Sequence variants of a minibinder against the thioesterase PaaI

The target was the acyl-coenzyme A thioesterase PaaI from Actinomycetota.

Target sequence: MTDAQTDAHIIEQVKKNIEAEPYAMFFGIKILELTTGHSVVTMKAKKEYDNIFSITHGGAIFSLLDVAFGSAVNSYGTVAVALNVNINYIKPSTAGDVLIAEAIEETRSNRIASFSLSVKKSTGEIVATAQSIAYLKNEKLPFLV

Starting binder sequence: SEELQAEIRSLRAFIAAAKVELAAAKKRLRGMQHGSGATEKEIQDQKDLVDMLKAYIAWLEQRLKEAEKRAQ

Here is the predicted structure of the unmutated complex.
């Protein structure tokens, strides 16, 4: 395989495996864009995700954001471990909202990658922002063997 | 700059591709509703996918609008 064919294979396999994971399926999360170190994912907020105030639980917002983070870091094709995610909840969301999370690589070394993350409504309104750090292992993802 | 122009070209390509995907998703939804044997859950999931693609296109169009504004 060429390097471009290898990268495309990694992207396709990461998208397939993450969209099929039980946690992502529980939320109905879909990957809209995936390239090395960059992802765009989406979720429709549902009543099942409401907190006691009938707005979308911060845990559901975080879960969407975390799938964006995991997708972007897994696009490197190697095992990564999340070290830190710092989230700021900016505005509420309610059932029926279509939410879009984006992960953008800020820095990458052999062992560390950092990301900027956001969650927005389709209107462009910011629901949450975050920054995250991943530790990069020198091991291929199990589904790429 | 060349980076900004490349961004604009990329956004336009993503929007065009997403519109094709949306049309296909709508066609599949009509087929499911027209007696394809799909379950109620499967139909709702397809409706949600259509909504997600619409939201994605809107999000891309906002990014394009902002990029074009910066290029002026």

Every structure and every judgment of binding here came from computation, not from experiment.

1. The mutation M to I at position 52, in the binder's second helix, scored about level with the starting design, which served as the template. Methionine had lain against target K30, T42 and M43, whereas the shorter, branched isoleucine reached only T42. A nonpolar side chain on T42 appeared sufficient in this setting, but the mutation was not kept.

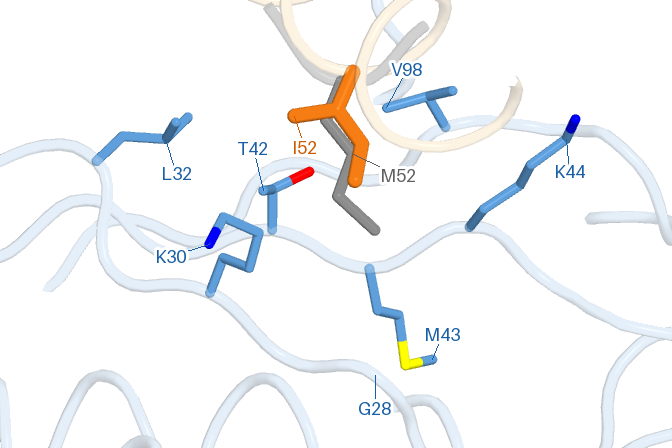
M to I at position 52 near target K30, T42 and M43, with the old side chain gray, the new one orange and target residues blue. Dashes in these pictures mark polar contacts in a single prediction; the text counts only contacts that most of the models share.

2. A variant combining L to E at position 53 with A to Q at position 55 ranked far lower than the template. Binder L53 had made no consistent target contact, while A55 had rested on target V98. The variant could not be placed reliably on the target. Glutamine may have crowded V98, or glutamate may have disturbed the binder's own packing.

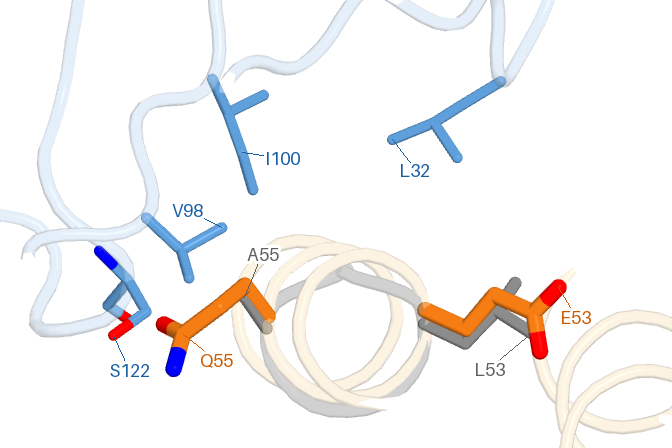
L to E at position 53 and A to Q at position 55, overlaid on the template's pose near target V98, I100 and S122.

3. Together, D to M at position 51 and W to N at position 59 were predicted to be tolerated, leaving the template unchanged. Binder position 51 traded a salt bridge with target K44 for packing against V98. Binder W59 had covered target V40, I100 and E102, but asparagine met only I100, and binder M52 lost target K30. The added nonpolar contact may have offset these losses.

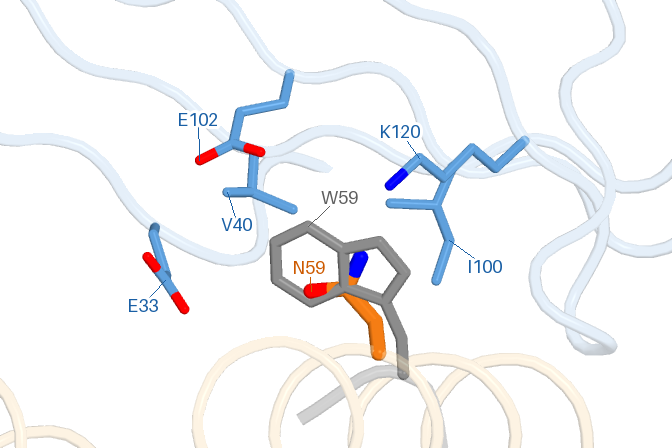
W to N at position 59, with target V40, I100 and E102.

4. The pairing of D to R at position 51 with Y to F at position 56 was computed to be highly unfavorable. In the template, binder D51 paired with target K44, while binder Y56 lay against target L32 and E33 and hydrogen-bonded to E33. No dependable binding arrangement emerged for the variant. Either a positive charge beside K44 or the missing tyrosine hydroxyl could have been responsible.

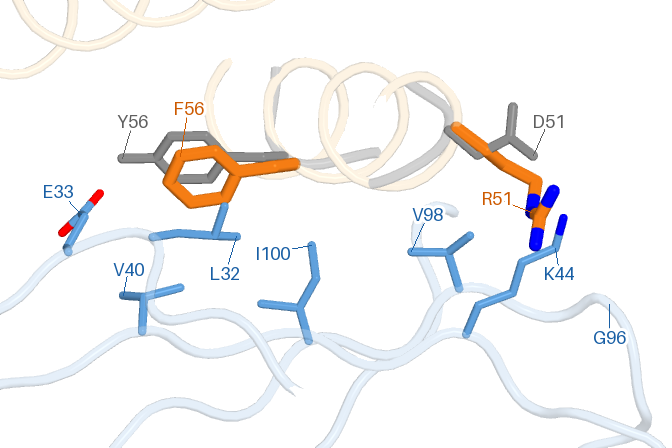
D to R at position 51 and Y to F at position 56, overlaid on the template's pose near target L32, E33 and K44.

5. Changing D to Q at position 48 was predicted to weaken binding greatly. The aspartate, on the binder's second helix, had both packed against target K44 and formed a salt bridge with it. With glutamine, the binder's placement became uncertain. Glutamine is longer and uncharged, which suggested that this lysine needed an acidic partner at the appropriate distance.

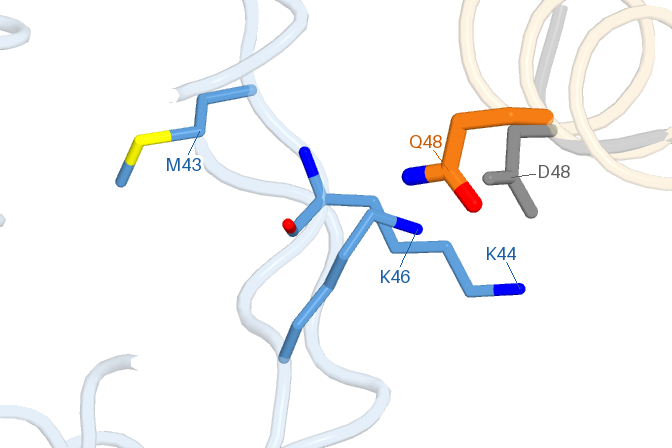
D to Q at position 48, superimposed on the template's pose beside target M43, K44 and K46.

6. With L to P at position 60, the variant scored far below the template. Binder L60 had only grazed target E33, so its direct contact hardly explained why the variant lacked a credible bound model. Proline cannot donate a backbone hydrogen bond, and it probably distorted the second helix, which carried most of the interface.

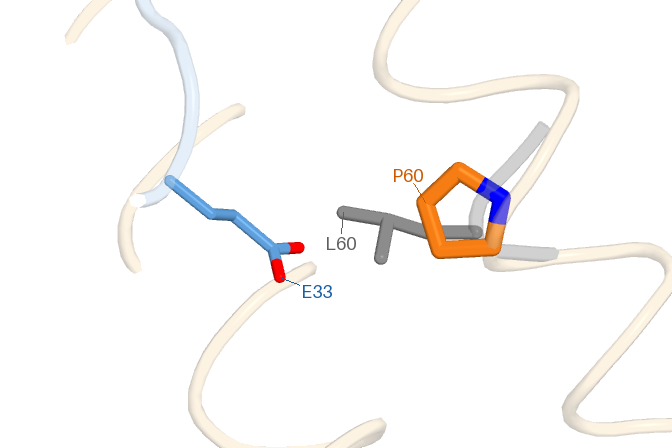
L to P at position 60, overlaid on the template's pose near target E33.

7. On its own, Y to F at position 56 was predicted to be severely damaging. Phenylalanine retained the ring that had lain against target L32 and E33, but lacked the hydroxyl that bonded to E33, and the complex was no longer modelled with confidence. This pointed to the hydrogen bond as an anchor. It also showed that variant 4 could have fallen without any contribution from its arginine.

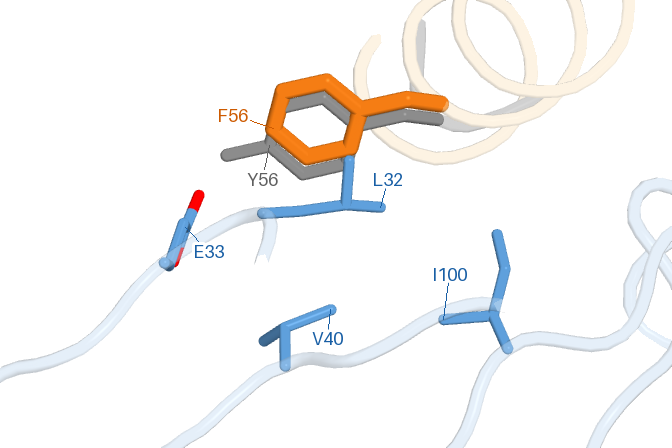
Y to F at position 56, with target L32, E33, V40 and I100.

8. A variant carrying W to Y at position 59 and R to Q at position 63 ranked lower than the template. Binder W59 had spanned target V40, I100 and E102, and binder R63 had just brushed target E33. The new side chains had no trustworthy placement on the target. A smaller ring or the loss of positive charge near target glutamates might have contributed, but the effects were not separated.

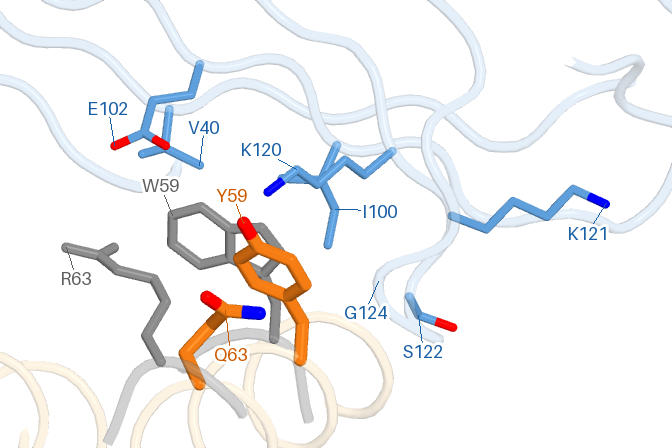
W to Y at position 59 and R to Q at position 63, with target V40, I100 and E102.

9. The mutation M to E at position 52 was computed to be unfavorable. Methionine's packing against target K30, T42 and M43 gave way to an ill-defined complex. Since isoleucine had been tolerated here, the likely difficulty was the cost of stripping water from a carboxylate at a packed site, even with target lysines nearby.

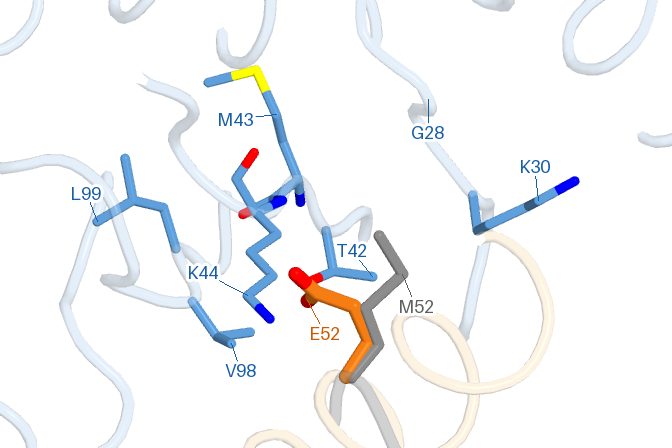
M to E at position 52, superimposed on the template's pose near target K30, T42, M43 and K44.

10. Changing Y to I at position 56 gave a variant that scored far below the template. Isoleucine offered neither tyrosine's flat ring against target L32 and E33 nor its hydrogen bond to E33, and no reliable docking resulted. As with phenylalanine, hydrophobic character alone seemed inadequate.

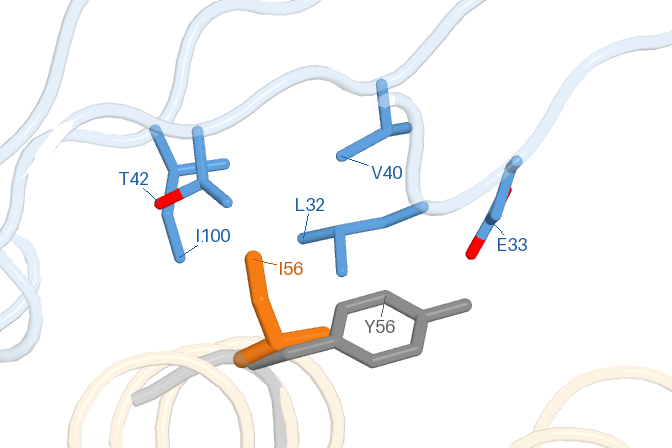
Y to I at position 56, overlaid on the template's pose near target L32, E33 and V40.

11. The mutation A to G at position 55 was predicted to strengthen binding greatly. Alanine had pressed on target V98, whereas glycine only skimmed V98, I100 and S122. Elsewhere, binder D51 gained packing against target K44, and binder M52 lost target K30. Glycine usually costs helix stability, but removing the methyl group may have let the helix settle more closely onto the target's strands. This variant became the template.

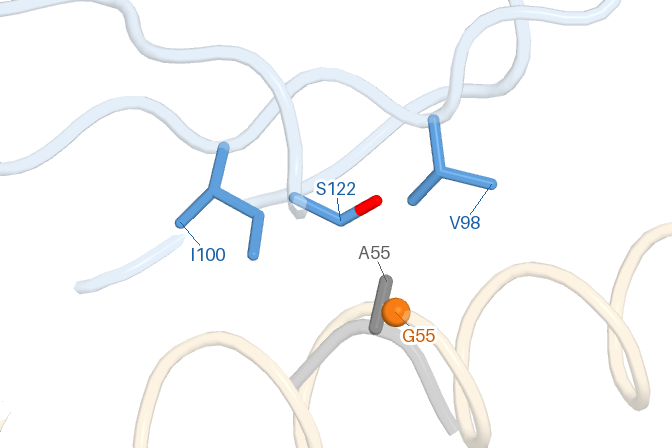
A to G at position 55, with target V98, I100 and S122.

12. Combining A to G at position 17 with M to I at position 52 produced a variant that ranked far lower than the new template. Binder position 17, in the first helix, had no persistent target contact before or after. Position 52 kept target T42 but lost M43, while binder R63 gained a salt bridge with target E33. These contacts did not readily explain so large a fall. Glycine may have loosened the first helix, although isoleucine's earlier tolerance need not have carried over to this template.

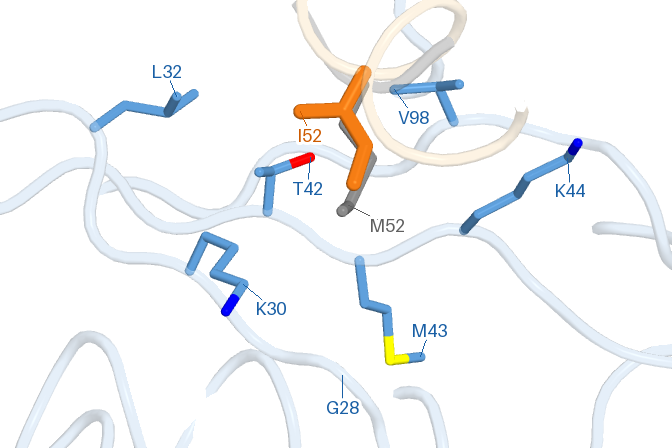
M to I at position 52, with target T42, M43 and K44.

13. With Q to I at position 62, the variant scored above the template. Glutamine, toward the end of the second helix, had found no steady partner, but isoleucine packed against T123 in a target loop. Its branched nonpolar side chain plausibly suited the threonine's methyl group and extended the interface. The mutation was carried forward alongside G55.

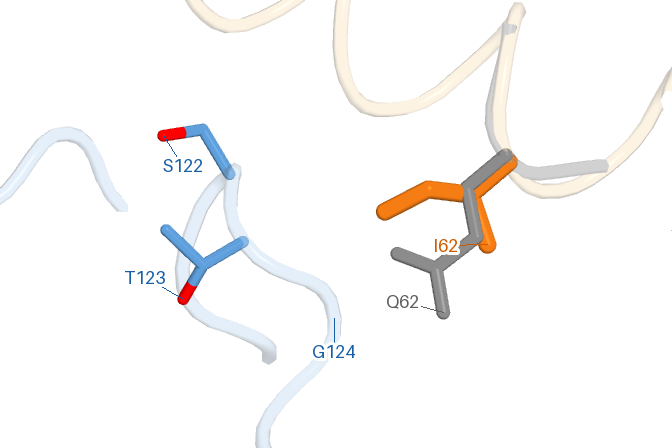
Q to I at position 62, with target S122, T123 and G124.

14. Together, F to E at position 14 and W to Y at position 59 were predicted to weaken binding. Binder F14, in the first helix, had leaned on target E33, while glutamate made only glancing contact with L32 and E33. Tyrosine at position 59 retained target I100 but gave up V40 and E102. Repulsion between the glutamates and reduced aromatic coverage were both plausible causes.

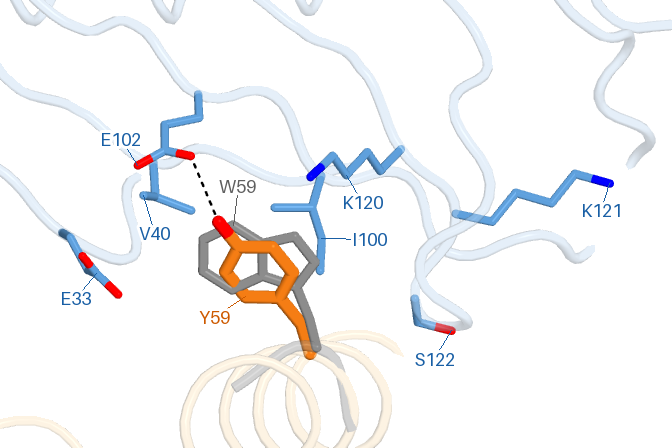
W to Y at position 59, with target V40, I100 and E102.

15. The combination of Y to L at position 56 and R to N at position 63 was computed to be strongly unfavorable. Binder Y56 had held target L32 and E33, whereas binder R63 had only a marginal contact with target E102. The variant's binding mode was unresolved. Earlier results at position 56 made loss of the tyrosine the likelier cause, without excluding an effect of asparagine.

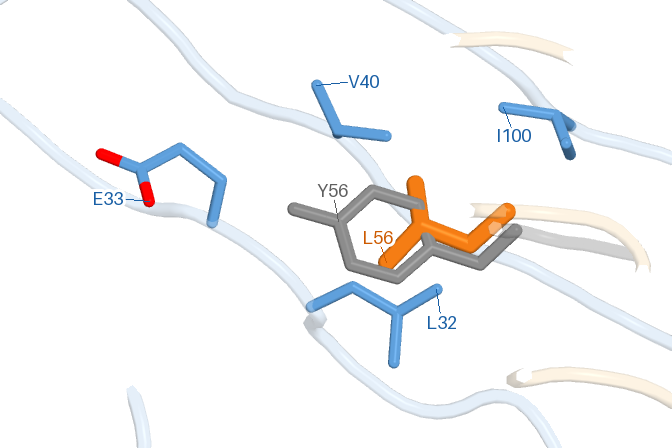
Y to L at position 56, with target L32, E33, V40 and I100.

16. A variant with G to F at position 55 and W to L at position 59 scored far below the template. Glycine had sat close to target V98, I100 and S122, and tryptophan had covered V40, I100 and E102. No convincing complex was obtained. A phenyl ring probably could not fit where even alanine had been inferior to glycine, though the smaller residue at position 59 may also have mattered.

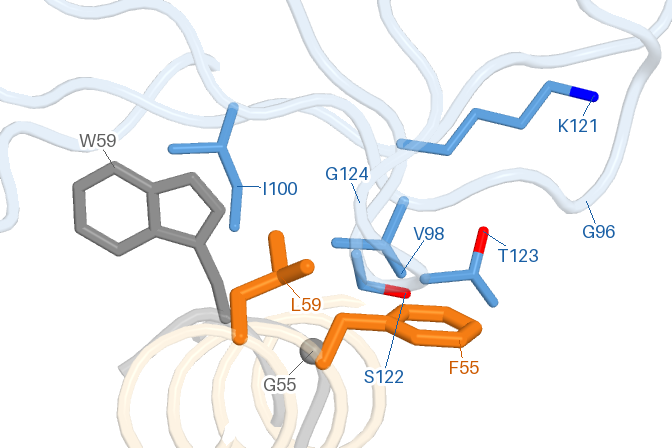
G to F at position 55 and W to L at position 59, overlaid on the template's pose near target V98, I100 and S122.

17. The pairing of F to K at position 14 with A to Q at position 58 was predicted to be advantageous. Lysine preserved phenylalanine's packing against target E33 and added a salt bridge to it. On the second helix, alanine had scarcely reached target S122, whereas glutamine hydrogen-bonded to it and packed against S122 and T123. Either mutation could have supplied the gain, and both entered the template.

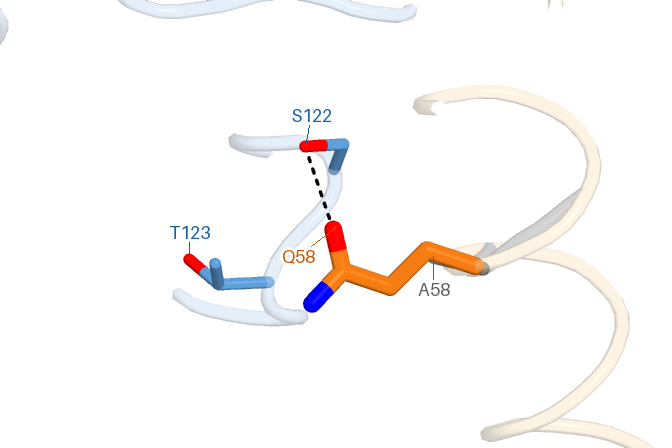
A to Q at position 58, with target S122 and T123.

18. With M to D at position 52, the variant ranked lower than the template. Methionine had contacted target T42 and M43, but the short aspartate met only T42. Isoleucine had also been limited to T42 in variant 1 without penalty, so the charge seemed the likelier liability, in agreement with the glutamate result.

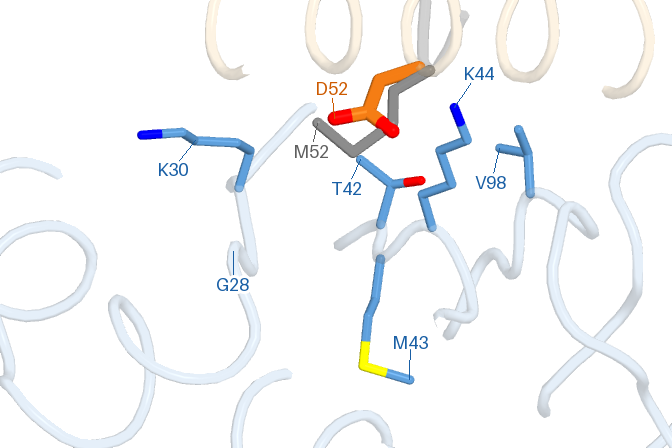
M to D at position 52, with target T42, M43 and K44.

19. The mutation Q to V at position 58 scored about the same as the template and was not adopted. Glutamine's hydrogen bond to target S122 and its packing against S122 and T123 dwindled to faint contacts with valine. Those interactions thus seemed dispensable, hinting that binder K14 had mattered more in variant 17, although lysine was never tested alone.

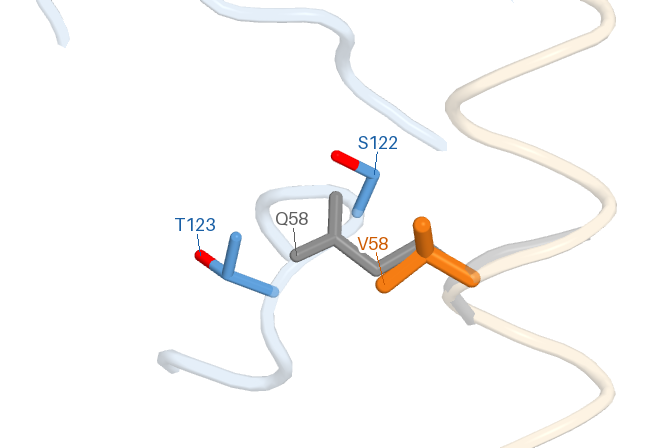
Q to V at position 58, with target S122 and T123.

The best design overall was variant 17, which carried F to K at position 14, A to G at position 55, A to Q at position 58 and Q to I at position 62. It ranked far higher than the starting design, and its interface was predicted with confidence.

Final binder sequence: SEELQAEIRSLRAKIAAAKVELAAAKKRLRGMQHGSGATEKEIQDQKDLVDMLKGYIQWLEIRLKEAEKRAQ

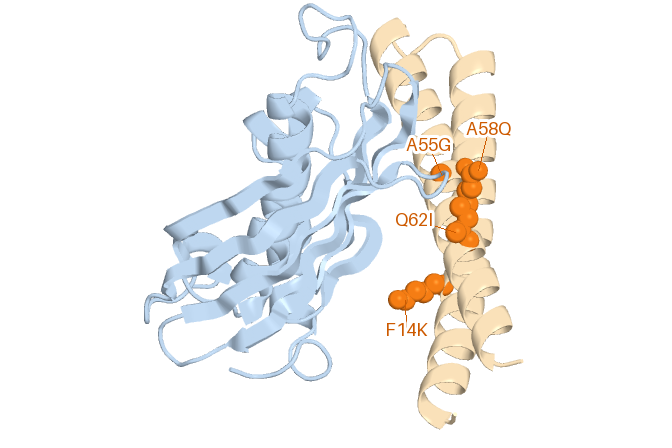
The whole final complex, with the target pale blue, the binder pale orange and side chains that differ from the start as orange spheres.

The predictions favored a helix laid closely across the target's strands and held by specific polar contacts. The clearest requirements were tyrosine at binder position 56, hydrogen-bonded to target E33, and aspartate at position 48, which in the final model formed salt bridges with target K44 and K46. Between them, position 55 did best as glycine, and position 52 preferred a nonpolar side chain against target T42. Binder D51 on target K44 and binder W59 across target V40, I100 and E102 were retained, although one joint replacement was tolerated.

Around this core, the predictions favored isoleucine at binder position 62 against target T123 and, less certainly, lysine at position 14 opposite target E33. Position 58 accepted glutamine or valine, and binder R63 paired with target E102 in the final model. The changes to avoid were replacing Y56, neutralizing D48, placing an acid at position 52 and putting proline in the second helix. Paired mutations also cautioned against bulk at position 55, an acid at position 14 and glycine at position 17.